The site on this SpoVG family protein from an Eisenbacteria bacterium posed a mixed chemical problem. Its strands and loops set hydrophobic side chains among charged ones and exposed backbone, so a binder had to cover greasy surface without stranding polar groups that had given up their water. All structures and binding effects here were computed rather than measured, and they could be mistaken.

Target sequence: MKITEIRMFLCDDTKLKATLSLTLEDQFVIKGIKVIEGRQGLFLAMPSRRKEDGTYEDICHPVNKETRDYFEQTVLEHYKERREGRGSGNRRPSEDDHSSPAPPA

Starting nanobody: EVQLVESGGGLVQPGGSLRLSCAASGGSSNIYEMGWFRQAPGKEREFVAAITFFNGDAAYADSVKGRFTISADNSKNTAYLQMNSLKPEDTAVYYCAKYEWGSWSDWGQGTLVTVSS

Here is the predicted structure of the unmutated complex.
């Protein structure tokens, strides 16, 4: 399952560094992903909702370590590029701007 | 691997207070959300409180609202549970866990809280 687009909005917060969406296989979008500064560096939080008991649960999430690592590595590399002044808007992942052409509309 | 260690349990009289701590150590220990659960003898483990570390959002079971307060110190990867107005029915082993990738995991060993005259 390939990430084909990242739309990222940088945040001016000490902990919440960005919010973003991922497009998978040019076919499916996950919105509400967060880049968070933790004690041991940056990590991702998946979109979540408040349950009836008041706790939060992930609406969606990777189910294996390989996919977790792929999502984090891809998103965090994109985040670093955005923060280093490579752009002020939403862009496709910069590693290969055309690695996964969008399907016809 | 993350290891969670609970502390601060003990014997207290009804109406008294205790403060529990849950400290995370080891491995990759970025914490998104940490929670407290409790289990009385012969009963199922039940949710008590949870907190999201980056923004301080907290949630409580109805049975403890207004009496318990959860807080977090992100710089120490530690959550605290301030338990006030304790009742005998609060007697249980209190466990902490972290929420990550769809599940509560990395359960601690527990700390016993006994509320009795």
């Amino acid at each position: 399952m390939k990430i084909t687009e990242i739309r990222m909005f940088l945040c001016d917060d000490t902990k919440l560094k960005a919010t973003l969406s991922l497009t998978l296989e040019d076919q499916f979008v996950i919105k509400g992903i967060k880049v968070i500064e933790g004690r041991q560096g940056l990590f991702l939080a998946m979109p979540s909702r408040r349950k009836e008991d008041g706790t939060y649960e992930d609406i969606c999430h990777p189910v294996n370590k390989e996919t977790r690592d792929y999502f984090e590595q891809t998103v965090l590399e994109h985040y670093k590029e955005r923060r280093e002044g490579r752009g002020s808007g939403n862009r496709r992942p910069s590693e290969d701007d055309h690695s996964s052409p969008a399907p016809p509309a | 691997e993350v290891q969670l260690v609970e502390s601060g349990g003990g014997l207290v009289q009804p109406g008294g207070s205790l403060r529990l701590s849950c400290a995370a150590s080891g491995g990759s220990s970025n914490i998104y959300e940490m929670g407290w659960f409790r289990q009385a003898p012969g009963k199922e483990r039940e949710f008590v409180a949870a907190i999201t570390f980056f923004n301080g959002d907290a949630a409580y079971a109805d049975s403890v609202k207004g009496r318990f307060t959860i807080s977090a110190d992100n710089s120490k990867n530690t959550a605290y549970l301030q338990m006030n107005s304790l009742k005998p029915e609060d007697t249980a082993v209190y466990y902490c866990a972290k929420y990550e990738w769809g599940s509560w995991s990395d359960w601690g060993q527990g700390t016993l809280v006994t509320v009795s005259s």

Numbering ran sequentially along each chain, with no antibody scheme. Each mutant was compared with the template, the best design up to that point.

## Mutant 1: E100Q

E100Q deserved a look, because it greatly improved predicted binding. The glutamate in CDR3 had made no steady contact, whereas glutamine hydrogen-bonded to the backbone of target L44. An amide can donate a hydrogen bond and a carboxylate cannot, which probably mattered, although a few contacts elsewhere also shifted. This mutant became the template.

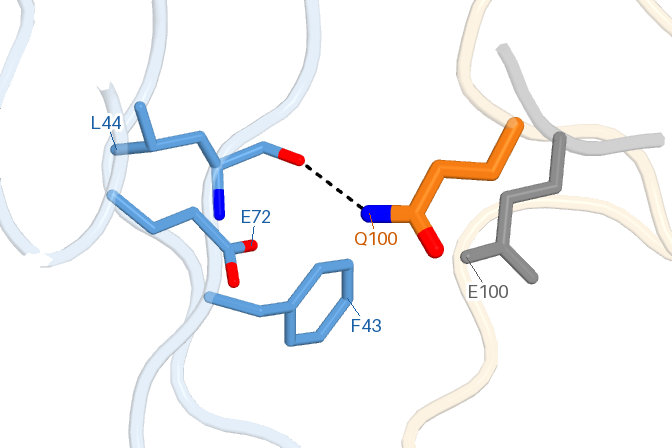
E100Q is shown near target F43, L44 and E72, with the old side chain gray, the new one orange and target residues blue. Here and below, any dashes link polar atoms that lie close in one sampled model; the text counts only contacts that most of the models share.

## Mutant 2: Q100G

With Q100G adopted, the target was predicted to be held more weakly. Glycine lost the bond to target L44 and only grazed target D58. Since it was also uncharged, removing the original negative charge was apparently not the whole benefit of glutamine. Q100 stayed.

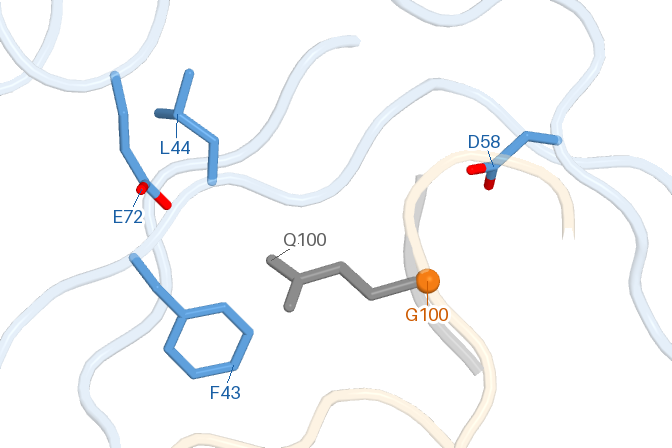
Q100G is shown with target F43, L44, D58 and E72.

## Mutant 3: Y32R

Grafting Y32R onto the template improved its modelled grip. The CDR1 tyrosine had rested against target I36, F43 and A45. Arginine gave up I36 but kept the other two, adding a hydrogen bond to the target's M46 backbone and a salt bridge to its D58. A long hydrocarbon stem with a charged tip seemed to suit this mixed patch, and R32 entered the template.

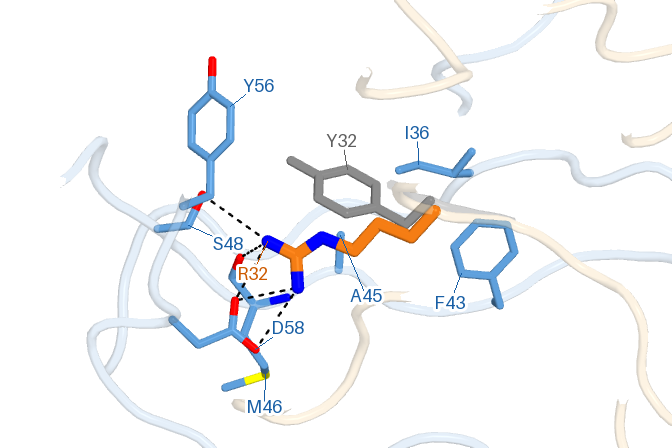
Y32R is shown with target I36, F43, A45, M46 and D58.

## Mutant 4: F53L

F53L was notable for impairing predicted binding. Neither side chain at this CDR2 position touched the target steadily, so the contacts did not explain the loss. Phenylalanine may have supported the loop's shape, and it was retained.

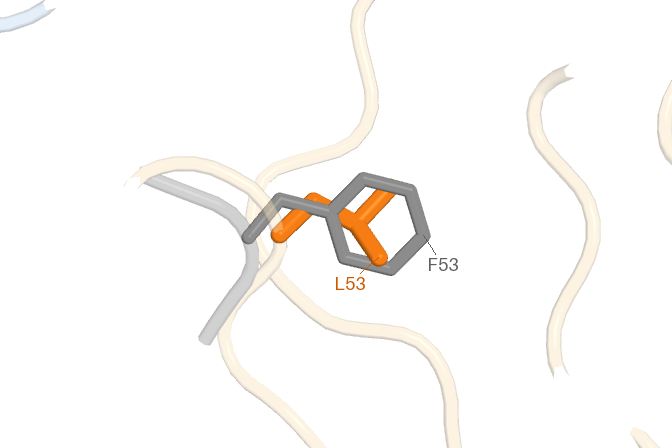
F53L is shown with no target residue close enough to be drawn.

## Mutant 5: F54Y

Once F54Y was introduced, the target was expected to be held more tightly. Both rings at this CDR2 position lay against target K15, L16 and I36, so no new contact accounted for the gain. The hydroxyl may have suited a partly wet edge beside the lysine. Y54 was carried forward.

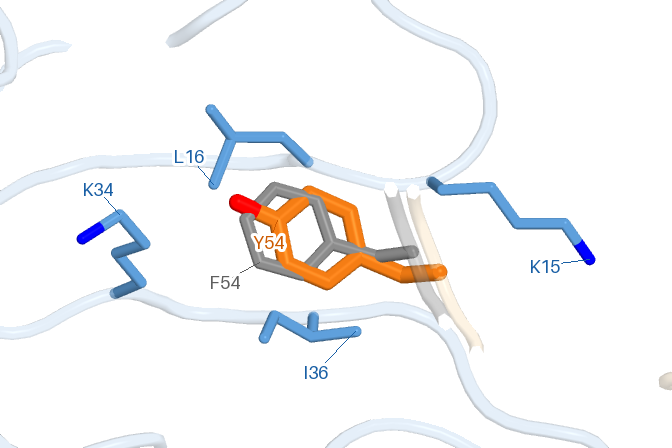
F54Y is shown with target K15, L16, K34 and I36.

## Mutant 6: G102Q

Placing G102Q in the template greatly loosened its predicted grip. The CDR3 glycine had hydrogen-bonded through its backbone to target D58. The mutant could not be positioned reliably, so its contacts were unknown and crowding was only a possible cause. It was discarded.

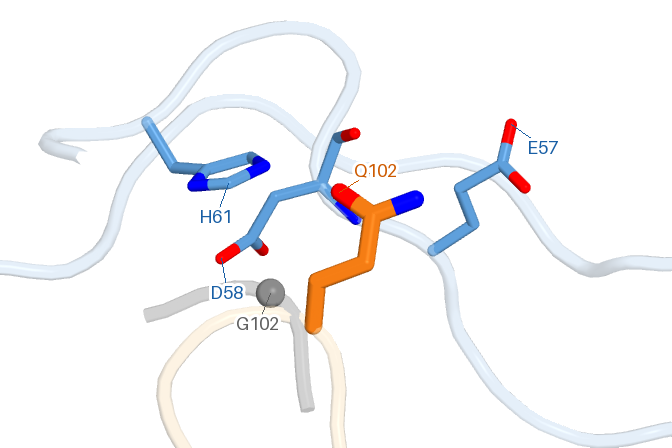
G102Q is shown with target E57, D58 and H61.

## Mutant 7: G102A

G102A merited attention because it sharply impaired computed binding. Alanine kept the backbone bond to target D58 and touched target H61, but binder W101 lost its own bond to D58, and binder Y99 left target E57. Even a methyl group seemed to disturb the loop, suggesting that it needed glycine's small size or backbone freedom. G102 stayed.

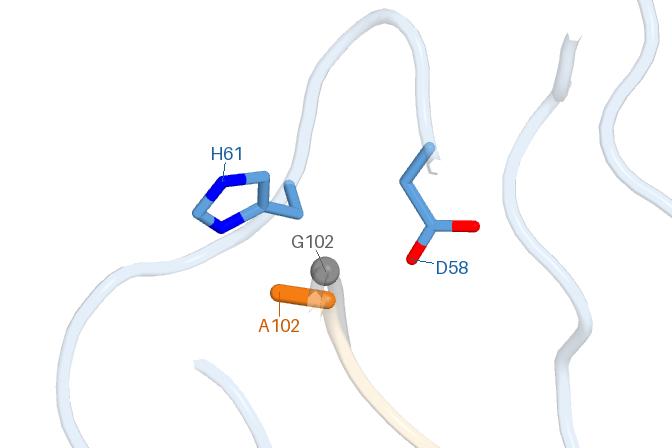
G102A is shown with target D58 and H61.

## Mutant 8: N30V

With N30V in place, the target was predicted to be held far more weakly. The CDR1 asparagine had nestled against target G38, Q40 and F43 while hydrogen-bonding to the backbone of R39, Q40 and G41. Valine still touched this loop but had no polar group to make those bonds, the likely cost. New contacts from binder D57 and A59 did not compensate, and N30 remained.

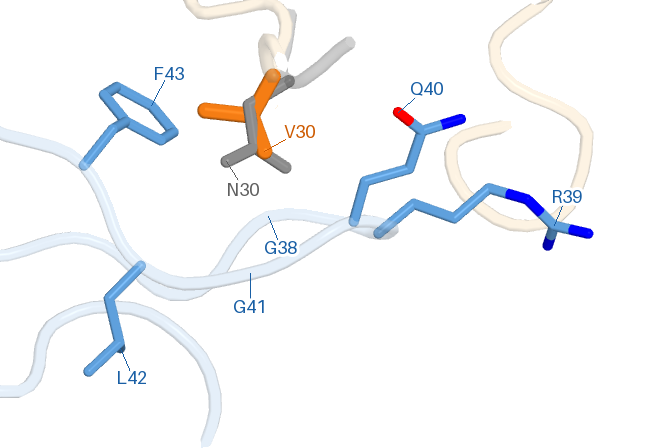
N30V is shown with the target stretch from G38 to F43.

## Mutant 9: Y99L

Introducing Y99L greatly weakened the modelled grip. The CDR3 tyrosine had lain along target Y56, E57 and D58, hydrogen-bonding to the backbone of the first and last. Leucine touched only Y56, and binder Q100 and W101 each lost a hydrogen bond too. Tyrosine thus appeared to brace its neighbours, and it was kept.

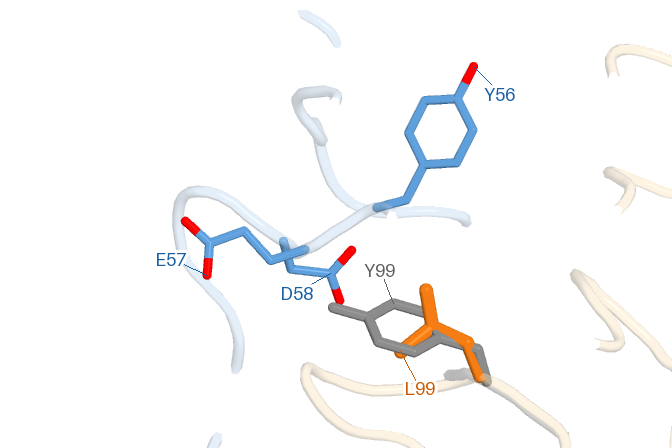
Y99L is shown with target Y56, E57 and D58.

## Mutant 10: R32Y

The reversion R32Y was instructive, because it impaired predicted binding. Tyrosine regained target I36 but surrendered the target's M46 backbone bond and D58 salt bridge. Binder D57 picked up target R50 and Y56 without making good the loss. Arginine's advantage therefore persisted alongside Y54, and R32 stayed.

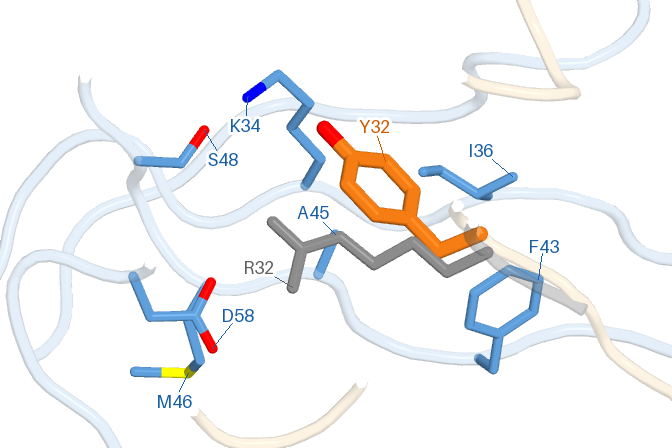
R32Y is shown with target I36, F43, A45, M46 and D58.

## Mutant 11: Q100L

When Q100L was tried, the target was expected to be held much more weakly. Leucine leaned on target F43 but could not bond to the L44 backbone, and binder R32 lost both its polar links. Hydrophobic contact seemed a poor replacement for the amide, so the template was unchanged.

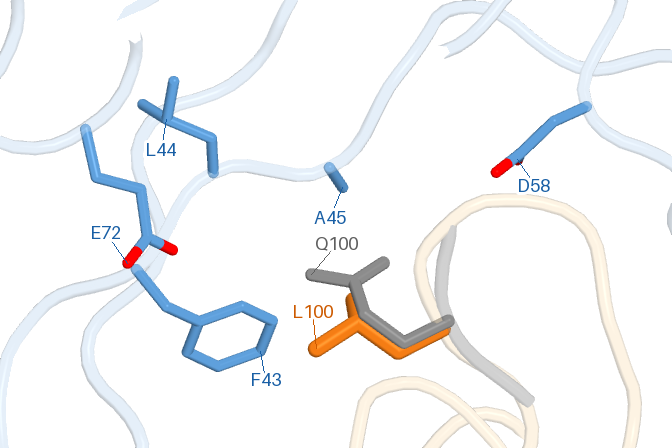
Q100L is shown with target F43, L44, A45, D58 and E72.

## Mutant 12: N30D

Adding N30D to the template loosened its predicted grip. Aspartate preserved the hydrogen bonds to the backbone of target R39, Q40 and G41, and even lay against R39. The contacts offered no explanation, though a charged group generally costs more to pull out of water than an amide. Asparagine was retained.

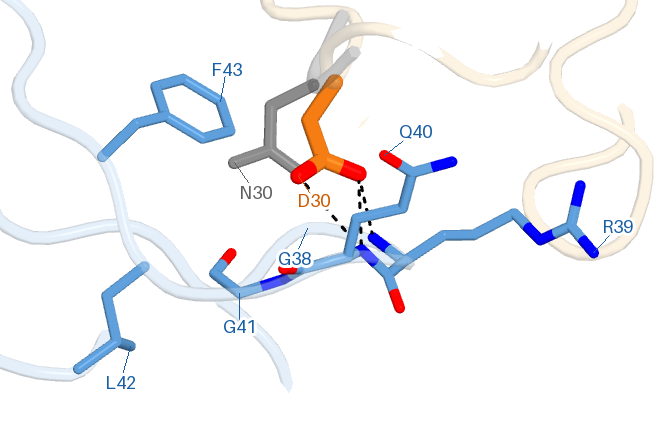
N30D is shown with the target stretch from G38 to F43.

## Mutant 13: R32N

R32N drew notice for severely impairing modelled binding. Asparagine kept only target F43, losing A45, the M46 backbone and D58, while binder Q100 lost its bond to target L44. Polarity without arginine's reach and charge was apparently insufficient, and the mutant was set aside.

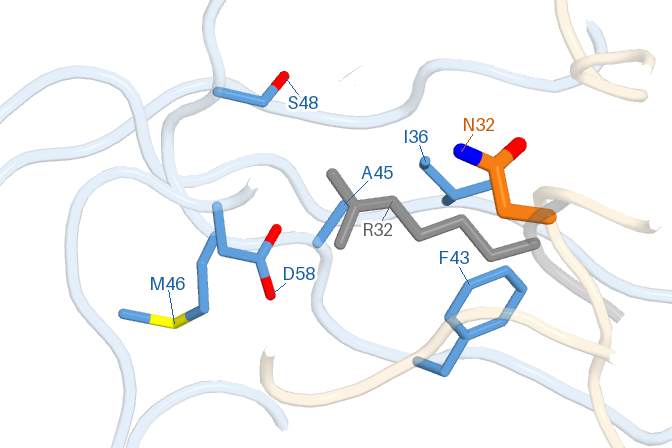
R32N is shown with target F43, A45, M46 and D58.

## Mutant 14: Y54M

With Y54M adopted, the target was predicted to be held far less tightly. Methionine still met target K15 and I36 but missed L16, and binder N30 lost part of its hold on the target's G38 and R39. A flexible chain probably covered this patch less well than either aromatic ring. Y54 remained.

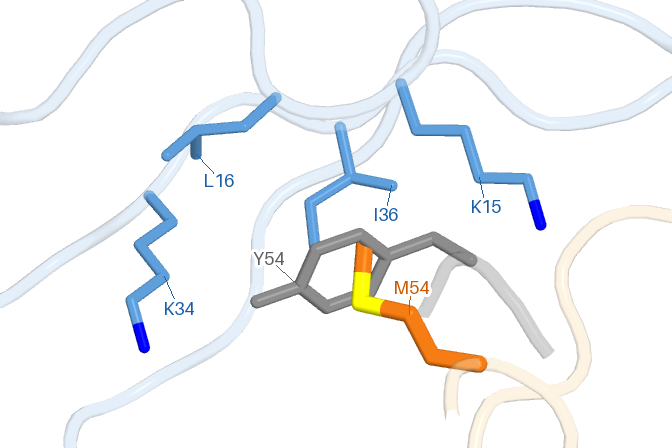
Y54M is shown with target K15, L16, K34 and I36.

## Mutant 15: Y99M

Grafting Y99M onto the template loosened its computed grip. Like leucine, methionine touched only target Y56 and lost tyrosine's backbone bonds, while binder Q100 and W101 again shed hydrogen bonds. The penalty was milder than with leucine, for reasons the contacts did not reveal. Tyrosine stayed.

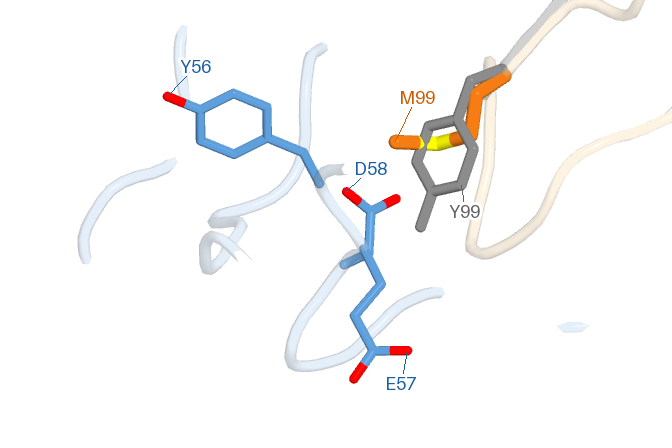
Y99M is shown with target Y56, E57 and D58.

## Mutant 16: W101Y

W101Y was worth examining, because it greatly impaired predicted binding. The CDR3 tryptophan had touched target L44, M46, P62, R68 and E72, with its backbone bonded to target D58 and H61. Tyrosine kept most of this and added a hydrogen bond to E72, but lost L44, while binder R32 lost its M46 bond. The larger indole probably filled the space better, and W101 was kept.

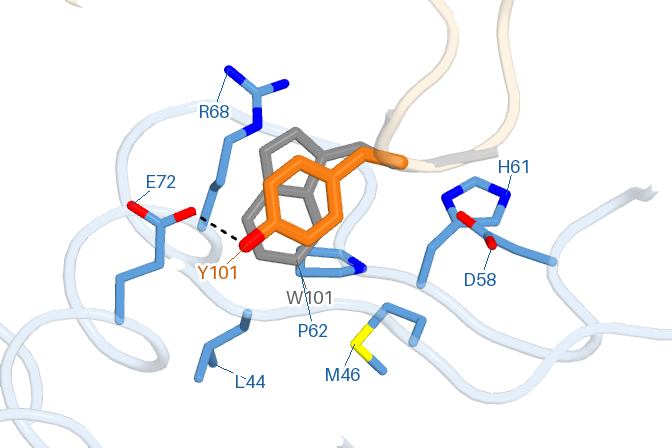
W101Y is shown with target L44, M46, H61, P62, R68 and E72.

## Mutant 17: N30S

Once N30S was made, the target was expected to be held much more weakly. Serine lost all the backbone bonds to target R39, Q40 and G41 and merely brushed target F43 and E72. Its hydroxyl was probably too short a substitute for the amide, and N30 stayed.

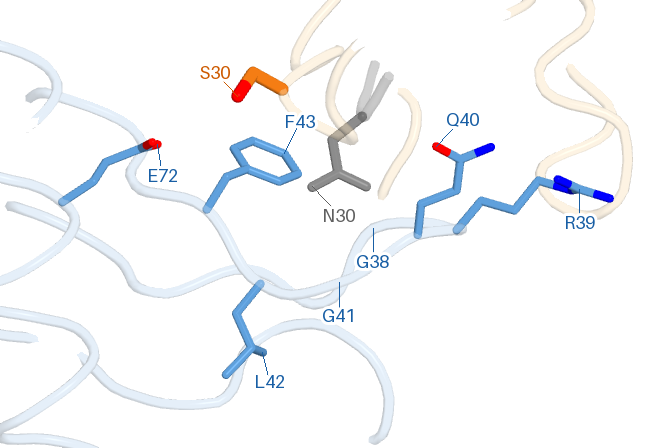
N30S is shown with the target stretch from G38 to F43, along with E72.

## What the predictions favored

The best design overall was Y32R/F54Y/E100Q, with a confidently modelled interface and far better predicted binding than the starting nanobody.

Final sequence: EVQLVESGGGLVQPGGSLRLSCAASGGSSNIREMGWFRQAPGKEREFVAAITFYNGDAAYADSVKGRFTISADNSKNTAYLQMNSLKPEDTAVYYCAKYQWGSWSDWGQGTLVTVSS

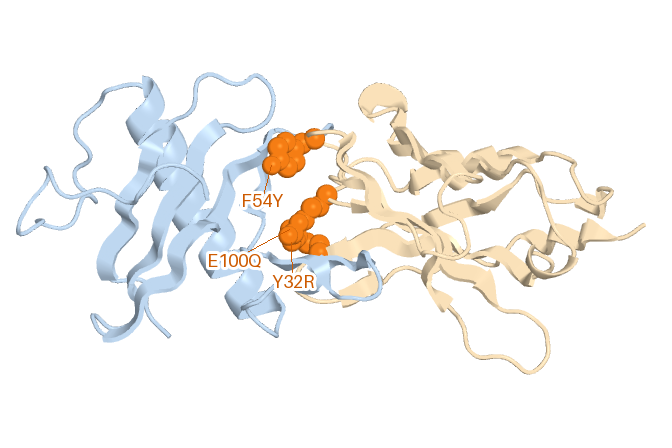
The whole final complex is shown with the target pale blue, the binder pale orange and the side chains that differ from the start as orange spheres.

The predictions favored a binder that satisfied the target's exposed backbone. That meant neutral amides at binder positions 30 and 100, facing the target's R39 to G41 loop and L44 respectively, and tyrosine at 99 along target Y56 to D58. Position 32 did best with arginine, which crossed target F43 and A45 to reach M46 and D58.

Broad rings were favored elsewhere: tyrosine at binder position 54 over target K15, L16 and I36, and tryptophan at 101 among target L44, M46, P62, R68 and E72. Glycine was preferred at 102, and phenylalanine at 53 despite its lack of steady contact. The changes to avoid were acidic, hydrophobic or shortened replacements for the amides, a short side chain at 32, smaller or non-aromatic replacements for the rings, and added bulk at 102.